Designing a minibinder against a bS18 alanine N-acetyltransferase

This site asks a binder to cover aromatic and aliphatic side chains that sit among acids, amides and other polar groups. Burying nonpolar surface generally pays, but taking water from a polar neighbor without offering it a partner carries a cost. The target was the [ribosomal protein bS18]-alanine N-acetyltransferase from Erysipelothrix sp. All structures and binding effects here were computed, and none is an experimental result.

Target sequence: MDLTINDLDSIMELEVSLFEKPYTRDDYVFLLSDNPHIIAKKLTVNETLIGYGVIQFLYNSANLLTIGIKQDYQSQGYGRKLLLELIEAMKKREVNEIFLEVRVSNQRAINLYKSLGFKENRLRKNYYGNEDGIEMIRKEVENHE

Starting 63-residue binder: MNLTKEEREEAIEELVDRYLAVHPDFEITDEGRETAERLMDMFGLEEEYDKDFFFELIEERLQ

Co-folded model of the target and the binder:
Amino acid sequence: MDLTINDLDSIMELEVSLFEKPYTRDDYVFLLSDNPHIIAKKLTVNETLIGYGVIQFLYNSANLLTIGIKQDYQSQGYGRKLLLELIEAMKKREVNEIFLEVRVSNQRAINLYKSLGFKENRLRKNYYGNEDGIEMIRKEVENHE
Amino acid sequence: MNLTKEEREEAIEELVDRYLAVHPDFEITDEGRETAERLMDMFGLEEEYDKDFFFELIEERLQ
């Protein structure tokens, strides 16, 4: 399902609960206000927002800006499901490289990304201010045809 | 993101136009500059050149 500006209050509730340095309300207004370079997806249970992800794409390249799953729904495959939806949306747009950053301490997220074909590319020293980040890249596999 | 110099400049120009559409009263103050630069960092436009080009275009648009 598409994440839209109508989800803004629910996004902010989850964002501040999930991230040490959350994006701001104004950031989400910018991302979700009819932006042609943004794909944003959500997951709901009984109309309650339980997960969201935002990806930016330009030309053949994309950057996963954020992905979050409500705490009670974590470790149940929802993060994988949402990430696969974003990857498929990028494939449909002929994006062949997806970049992301992740805290070096977030081994659970790193393992999830690796399981979906992301590989560590470089260390981003002090990227988060209080912690190093790892840049990871997923490259789309070309067909033999 | 792996963008050519031309692709980066085109992306920055489009970002300028979109940013001013969302923030029509934007002013180049210390606070305004910091806010815009954080958005650029979010989009991976982190280099000094990227930011210099962004504000050059902003000044042209605000004339």
């Amino acid at each position: 399902m598409d994440l839209t500006i109508n989800d803004l209050d629910s996004i902010m509730e989850l964002e501040v609960s999930l991230f040490e340095k959350p994006y701001t309300r104004d950031d989400y207004v910018f991302l979700l206000s009819d932006n042609p370079h943004i794909i944003a997806k959500k997951l709901t249970v009984n109309e309650t927002l339980i997960g969201y992800g935002v990806i930016q794409f330009l030309y053949n390249s994309a950057n996963l800006l954020t992905i979050g799953i409500k705490q009670d729904y974590q470790s149940q495959g929802y993060g994988r499901k949402l990430l696969l939806e974003l990857i498929e949306a990028m494939k449909k747009r002929e994006v062949n490289e997806i970049f992301l950053e992740v805290r070096v301490s977030n081994q659970r997220a790193i393992n999830l990304y690796k399981s979906l074909g992301f590989k560590e590319n470089r260390l981003r020293k002090n990227y988060y201010g209080n912690e190093d980040g790892i840049e990871m890249i997923r490259k789309e596999v070309e067909n033999h045809e | 993101m792996n963008l050519t110099k031309e692709e980066r400049e085109e992306a920055i120009e489009e970002l300028v136009d979109r940013y001013l559409a969302v923030h029509p009263d934007f002013e180049i103050t210390d606070e305004g500059r910091e806010t815009a630069e954080r958005l650029m960092d979010m989009f991976g436009l982190e280099e000094e050149y990227d930011k210099d080009f962004f504000f050059e275009l902003i000044e042209e648009r605000l004339q």

In the starting model, both interface helices of the binder converged on target F30, while its N-terminus lay against a target strand. Each candidate was built from and compared with the parent sequence, meaning the best design up to that point. Substitutions always refer to the binder.

The E7A/L39Y candidate was compared with the parent sequence, and its predicted binding was far worse. Binder E7 in helix 1 had rested against target Y59, and binder L39 in helix 2 against target F30. No reliable pose emerged, so crowding by the larger tyrosine is only a guess.

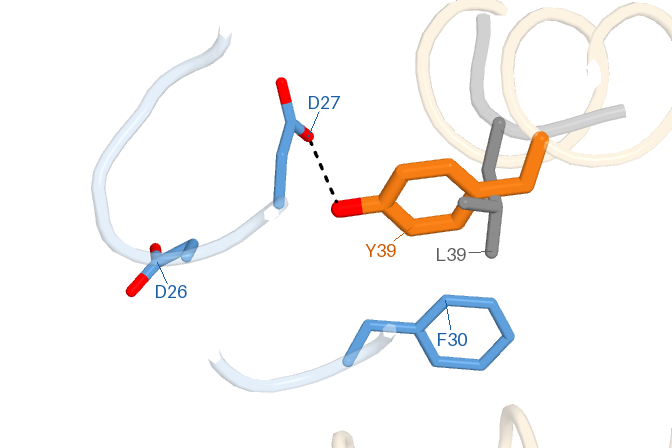
L39Y beside target D26, D27 and F30, with the old side chain gray, the new one orange and target residues blue. These views use one predicted model apiece and draw its polar contacts as dashes; a bond that most other predictions lack is treated as absent in the text.

Following E14R/R18M in helix 1, predicted affinity decreased sharply. Binder E14 had hydrogen-bonded to target H37, and binder R18 to target N35 and the backbone of S33 and D34. The candidate could not be placed with confidence, though the charge reversal beside target H37 is one suspect.

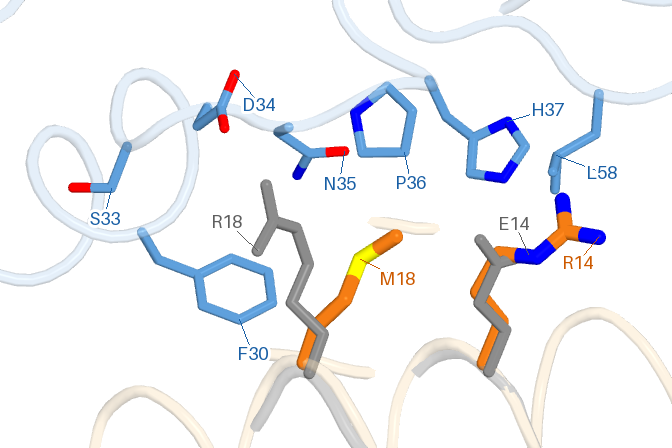
E14R/R18M laid onto the parent's pose, with target F30, S33 through H37, and L58.

R38Q/F43Y in helix 2 likely disfavored complex formation, according to the model. Binder Q38 gave up the salt bridge to target D27. Binder Y43 gained hydrogen bonds to target N35 and Q56 but lost target L31 and L65. Apparently the new polar contacts did not repay those losses.

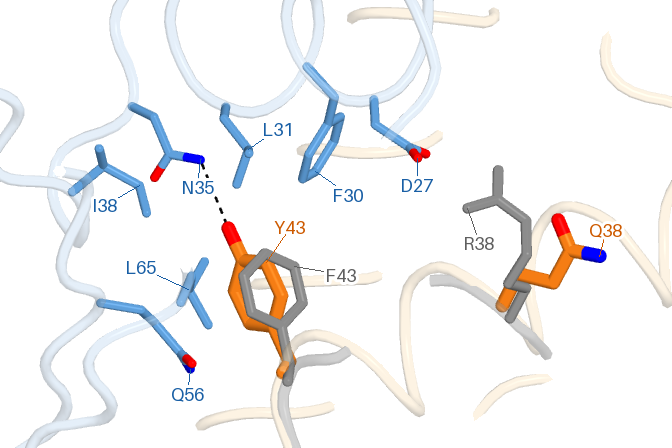
R38Q/F43Y with target D27, F30, L31, N35, Q56 and L65.

L3R/E7Q seemed to hurt predicted binding badly. Binder L3, in the N-terminal loop, had only grazed target L58 and Y59, and binder E7 had leaned on the same tyrosine. A charge may be unwelcome beside those largely nonpolar residues, but there was no trustworthy pose to check.

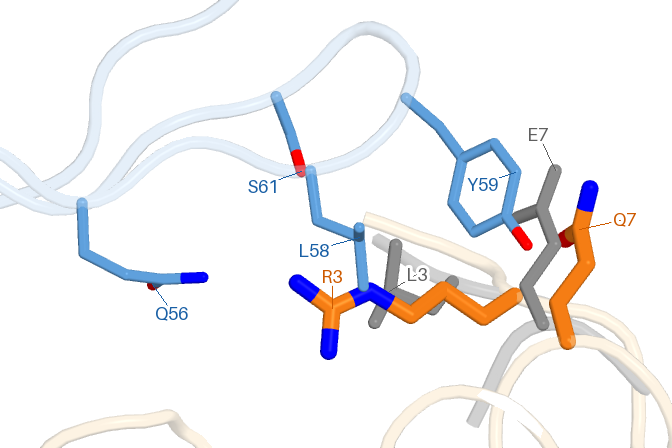
L3R/E7Q near target Q56, L58, Y59 and S61.

When Y19L/R38K was set against the parent sequence, its computed binding was far worse. Binder K38 kept the salt bridge to target D27, but L19 in helix 1 hardly reached target F30, and binder F43 lost target L65. Losing the ring contact at binder position 19 is a plausible cause, although it was not isolated.

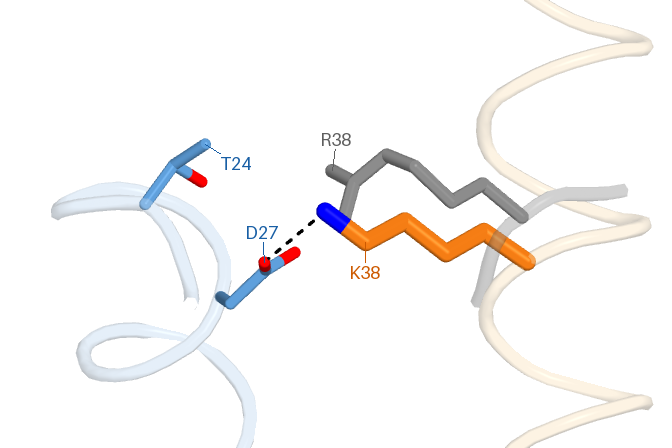
R38K beside target T24 and D27.

With T35G/L39I in helix 2, predicted affinity increased greatly. Binder position 35 had no stable target contact before or after, while I39 kept target F30 and added D27. Binder V22 gained target V29 and binder R38 settled against target D27, although binder F43 lost target L31 and L65. Glycine and a beta-branched side chain may together have reseated the helix. This candidate became the parent sequence.

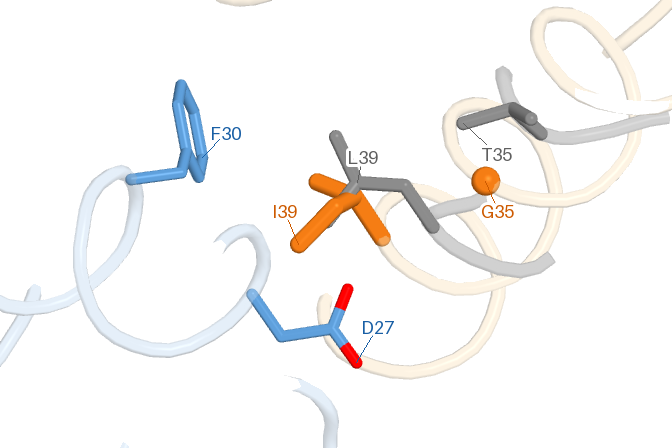
T35G/L39I with target D27 and F30.

E14Y/G44Q was predicted to disfavor complex formation. Binder Y14 still lay against target H37, but its hydrogen bond went to target N35 instead. Binder Q44, in the loop after helix 2, made fuller contact with target N63, while binder R18 lost target P36. The added bulk may have disturbed the fit.

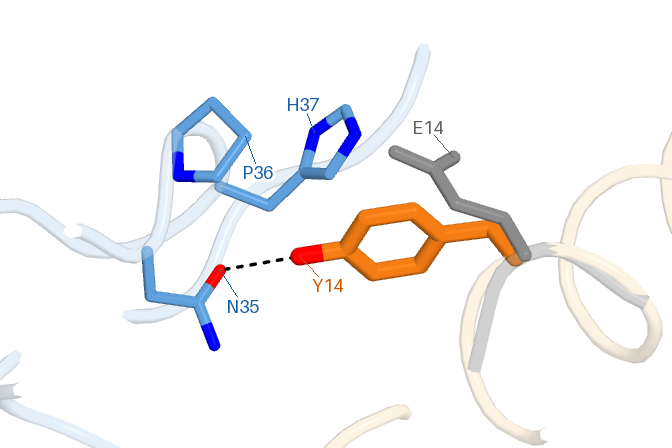
E14Y next to target N35, P36 and H37.

E7L/E14I seemed not to matter for predicted binding. Binder L7 stayed against target Y59, and binder I14 exchanged target H37 for a nonpolar contact with target L58. Gains and losses there and elsewhere may have canceled, and the parent sequence was retained.

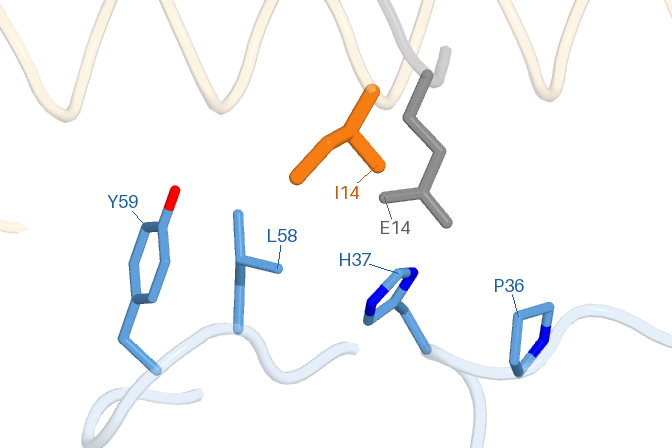
E14I among target P36, H37, L58 and Y59.

The E14K/H23Y candidate was judged far worse than the parent sequence in modelled binding. Binder K14 lost the hydrogen bond to target H37. The new tyrosine, in the loop after helix 1, reached target F30 and the backbone of D26, but binder V22 and M42 shed contacts. Together with the earlier arginine, this hinted that position 14 dislikes positive charge.

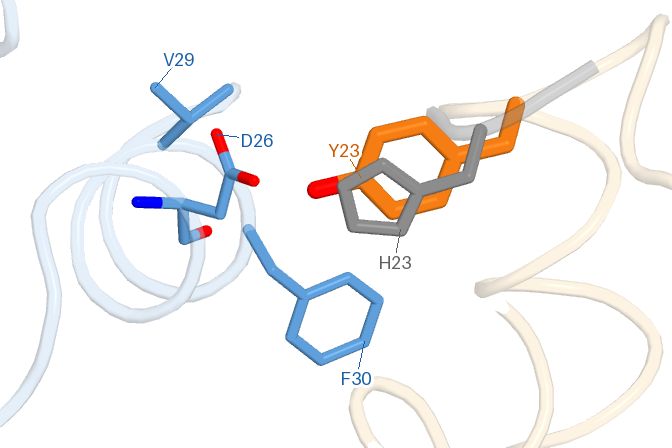
H23Y with target D26, V29 and F30.

After E7Q/R18L in helix 1, predicted affinity increased. Binder Q7 remained against target Y59. Binder L18 kept target F30 and P36 while giving up N35 and a hydrogen bond to the D34 backbone. Binder A11 also gained target L58, and binder F43 gained target H37. Leucine may cover the two rings without the cost of desolvating a charge. Both substitutions were carried forward, and the tolerance of Q7 cast suspicion back on L3R.

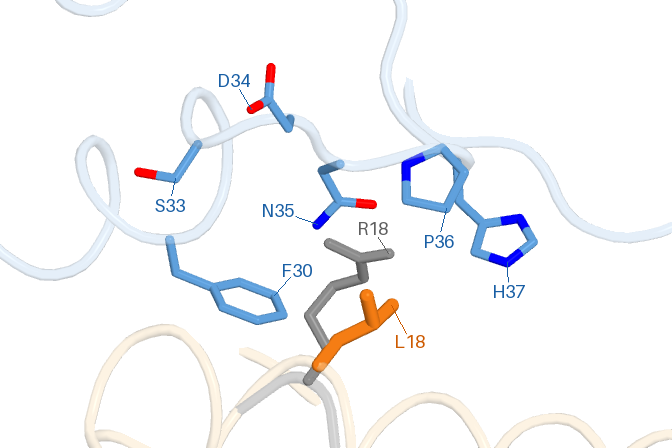
R18L beside target F30 and S33 through H37.

In the model, L3A/V22L strongly disfavored complex formation. Binder A3 only brushed target Y59, where leucine had by now made solid contact, and binder M1 lost target S61 and A62. Binder L22 in helix 1 added target S33 to V29 and F30. Either a loosened N-terminus or a shift forced by the larger residue could be responsible.

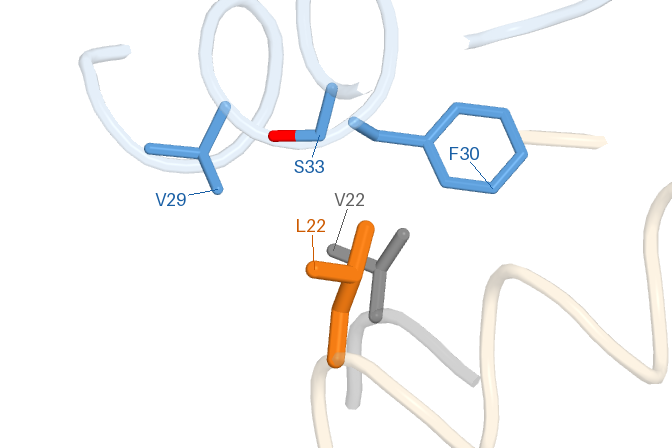
V22L with target V29, F30 and S33.

Q7E/E46V appeared to hurt predicted binding. Binder position 7 touched target Y59 either way, whereas V46, in the loop after helix 2, lost the salt bridge to target R124. That is the more visible explanation, though restoring a charge at position 7 may have contributed.

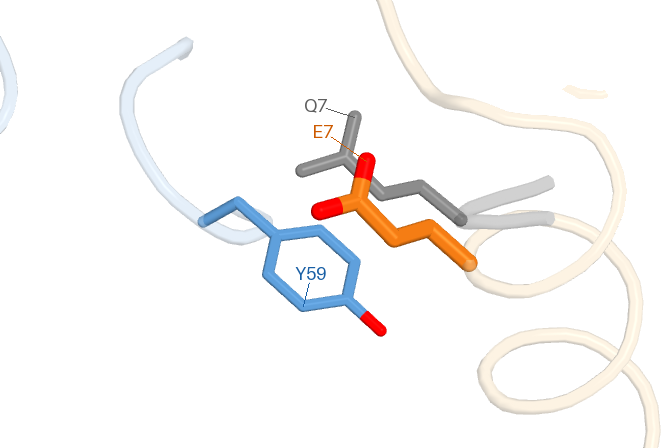
Q7E beside target Y59.

Measured by computation against the parent sequence, A11S/H23F was predicted to bind better. Binder S11 in helix 1 kept target L58. Binder F23 lay against target D26, V29 and F30, where histidine had made only glancing contact. Binder L3 also gained target L58, and binder V22 gained target S33. The nonpolar ring plausibly covered more of the target helix, but the credit belongs to the pair, which entered the parent sequence.

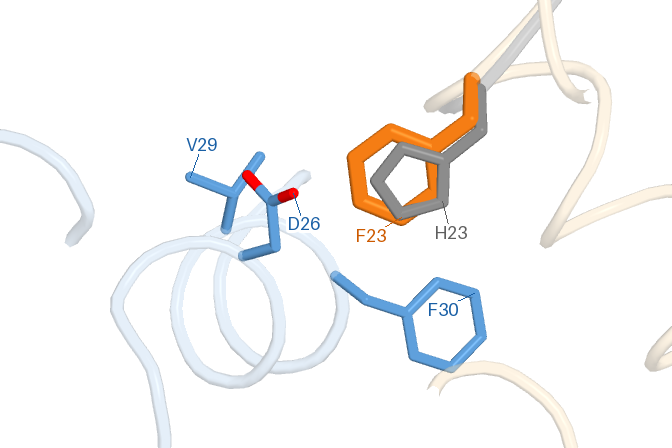
H23F with target D26, V29 and F30.

Following Y19N/F43Q, expected affinity fell steeply. Binder N19 scarcely met target F30, and binder Q43 kept only target Q56, losing F30, I38 and L58. The hydrogen bond from binder N2 to target E97 also disappeared. Two amides probably could not replace two rings on this nonpolar surface.

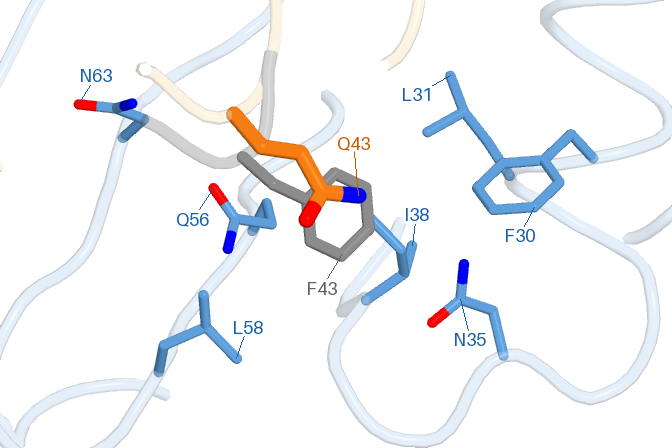
F43Q among target F30, I38, Q56 and L58.

R38N/F43Q likely disfavored complex formation, by the same modelling. Binder N38 lost the salt bridge to target D27, and binder Q43 again retained only target Q56. Since this setback was milder than the preceding one, which shared F43Q, Y19N appeared costlier than R38N in that background.

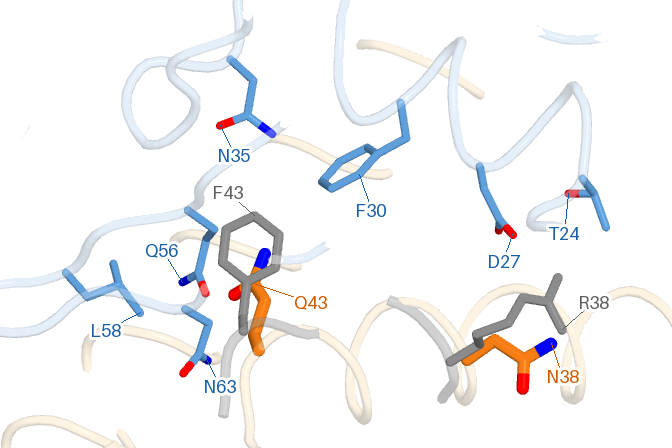
R38N/F43Q with target D27, F30, Q56 and L58.

F23L/F43S seemed to hurt predicted binding severely. Binder L23 merely skimmed target D26 and V29. Binder S43 hydrogen-bonded to target Q56 and, through its backbone, to target N63, but abandoned the nonpolar contacts. Both positions, along with binder V22, lost target F30, and a new salt bridge from binder E46 to target R122 evidently did not compensate.

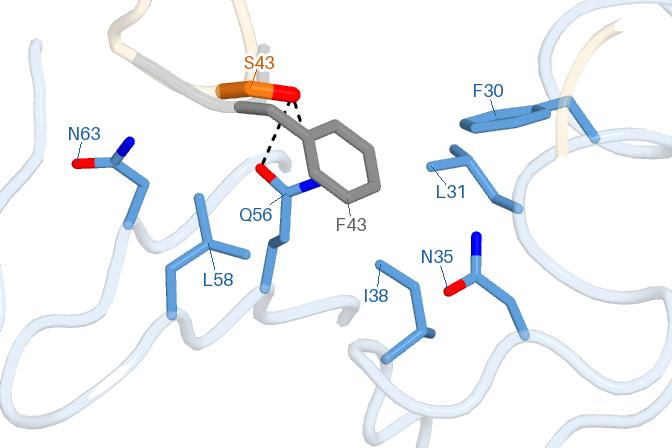
F43S among target F30, I38, Q56, L58 and N63.

The best design overall carried E7Q/A11S/R18L/H23F/T35G/L39I. It was predicted to bind far better than the starting design, with a confidently modelled interface.

Final sequence: MNLTKEQREESIEELVDLYLAVFPDFEITDEGREGAERIMDMFGLEEEYDKDFFFELIEERLQ

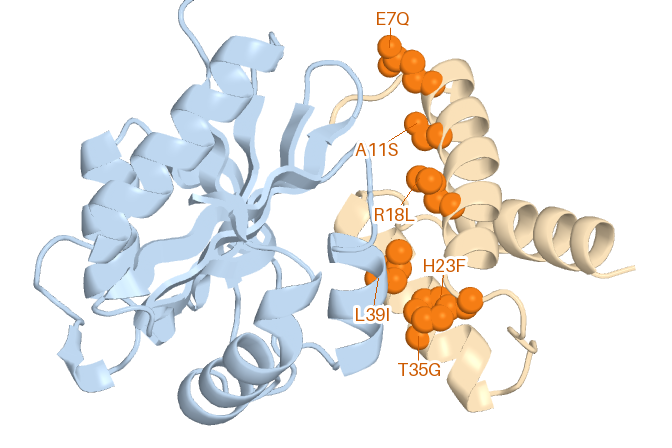
The final complex, with the target pale blue, the binder pale orange and side chains that differ from the start as orange spheres.

The predictions favor a nonpolar, ring-rich enclosure around target F30, built from binder L15, L18, Y19, V22, F23, I39 and F43. Within it they prefer tyrosine at 19, phenylalanine at 23 and 43, and medium-sized aliphatic residues at 18 and 39. Binder M42 extends the cover to target Y23, L31 and L65, while binder M1 and L3 hold the region around target L58. At the edges, the favored designs keep a cation at binder 38 for target D27 and an acid at binder 46 for target R124. Binder E14 suits target H37, although isoleucine was tolerated there, and binder position 7 met target Y59 as glutamate, glutamine or leucine.

Because substitutions came in pairs, and binder M1, L15 and M42 were never varied, single-position preferences remain inferences. With that caveat, the predictions argue against positive charge at binder 3 or 14, shrinking position 3, extra bulk at 22 or 39, removing either salt bridge, and trading ring contacts with target F30 for smaller or more polar side chains.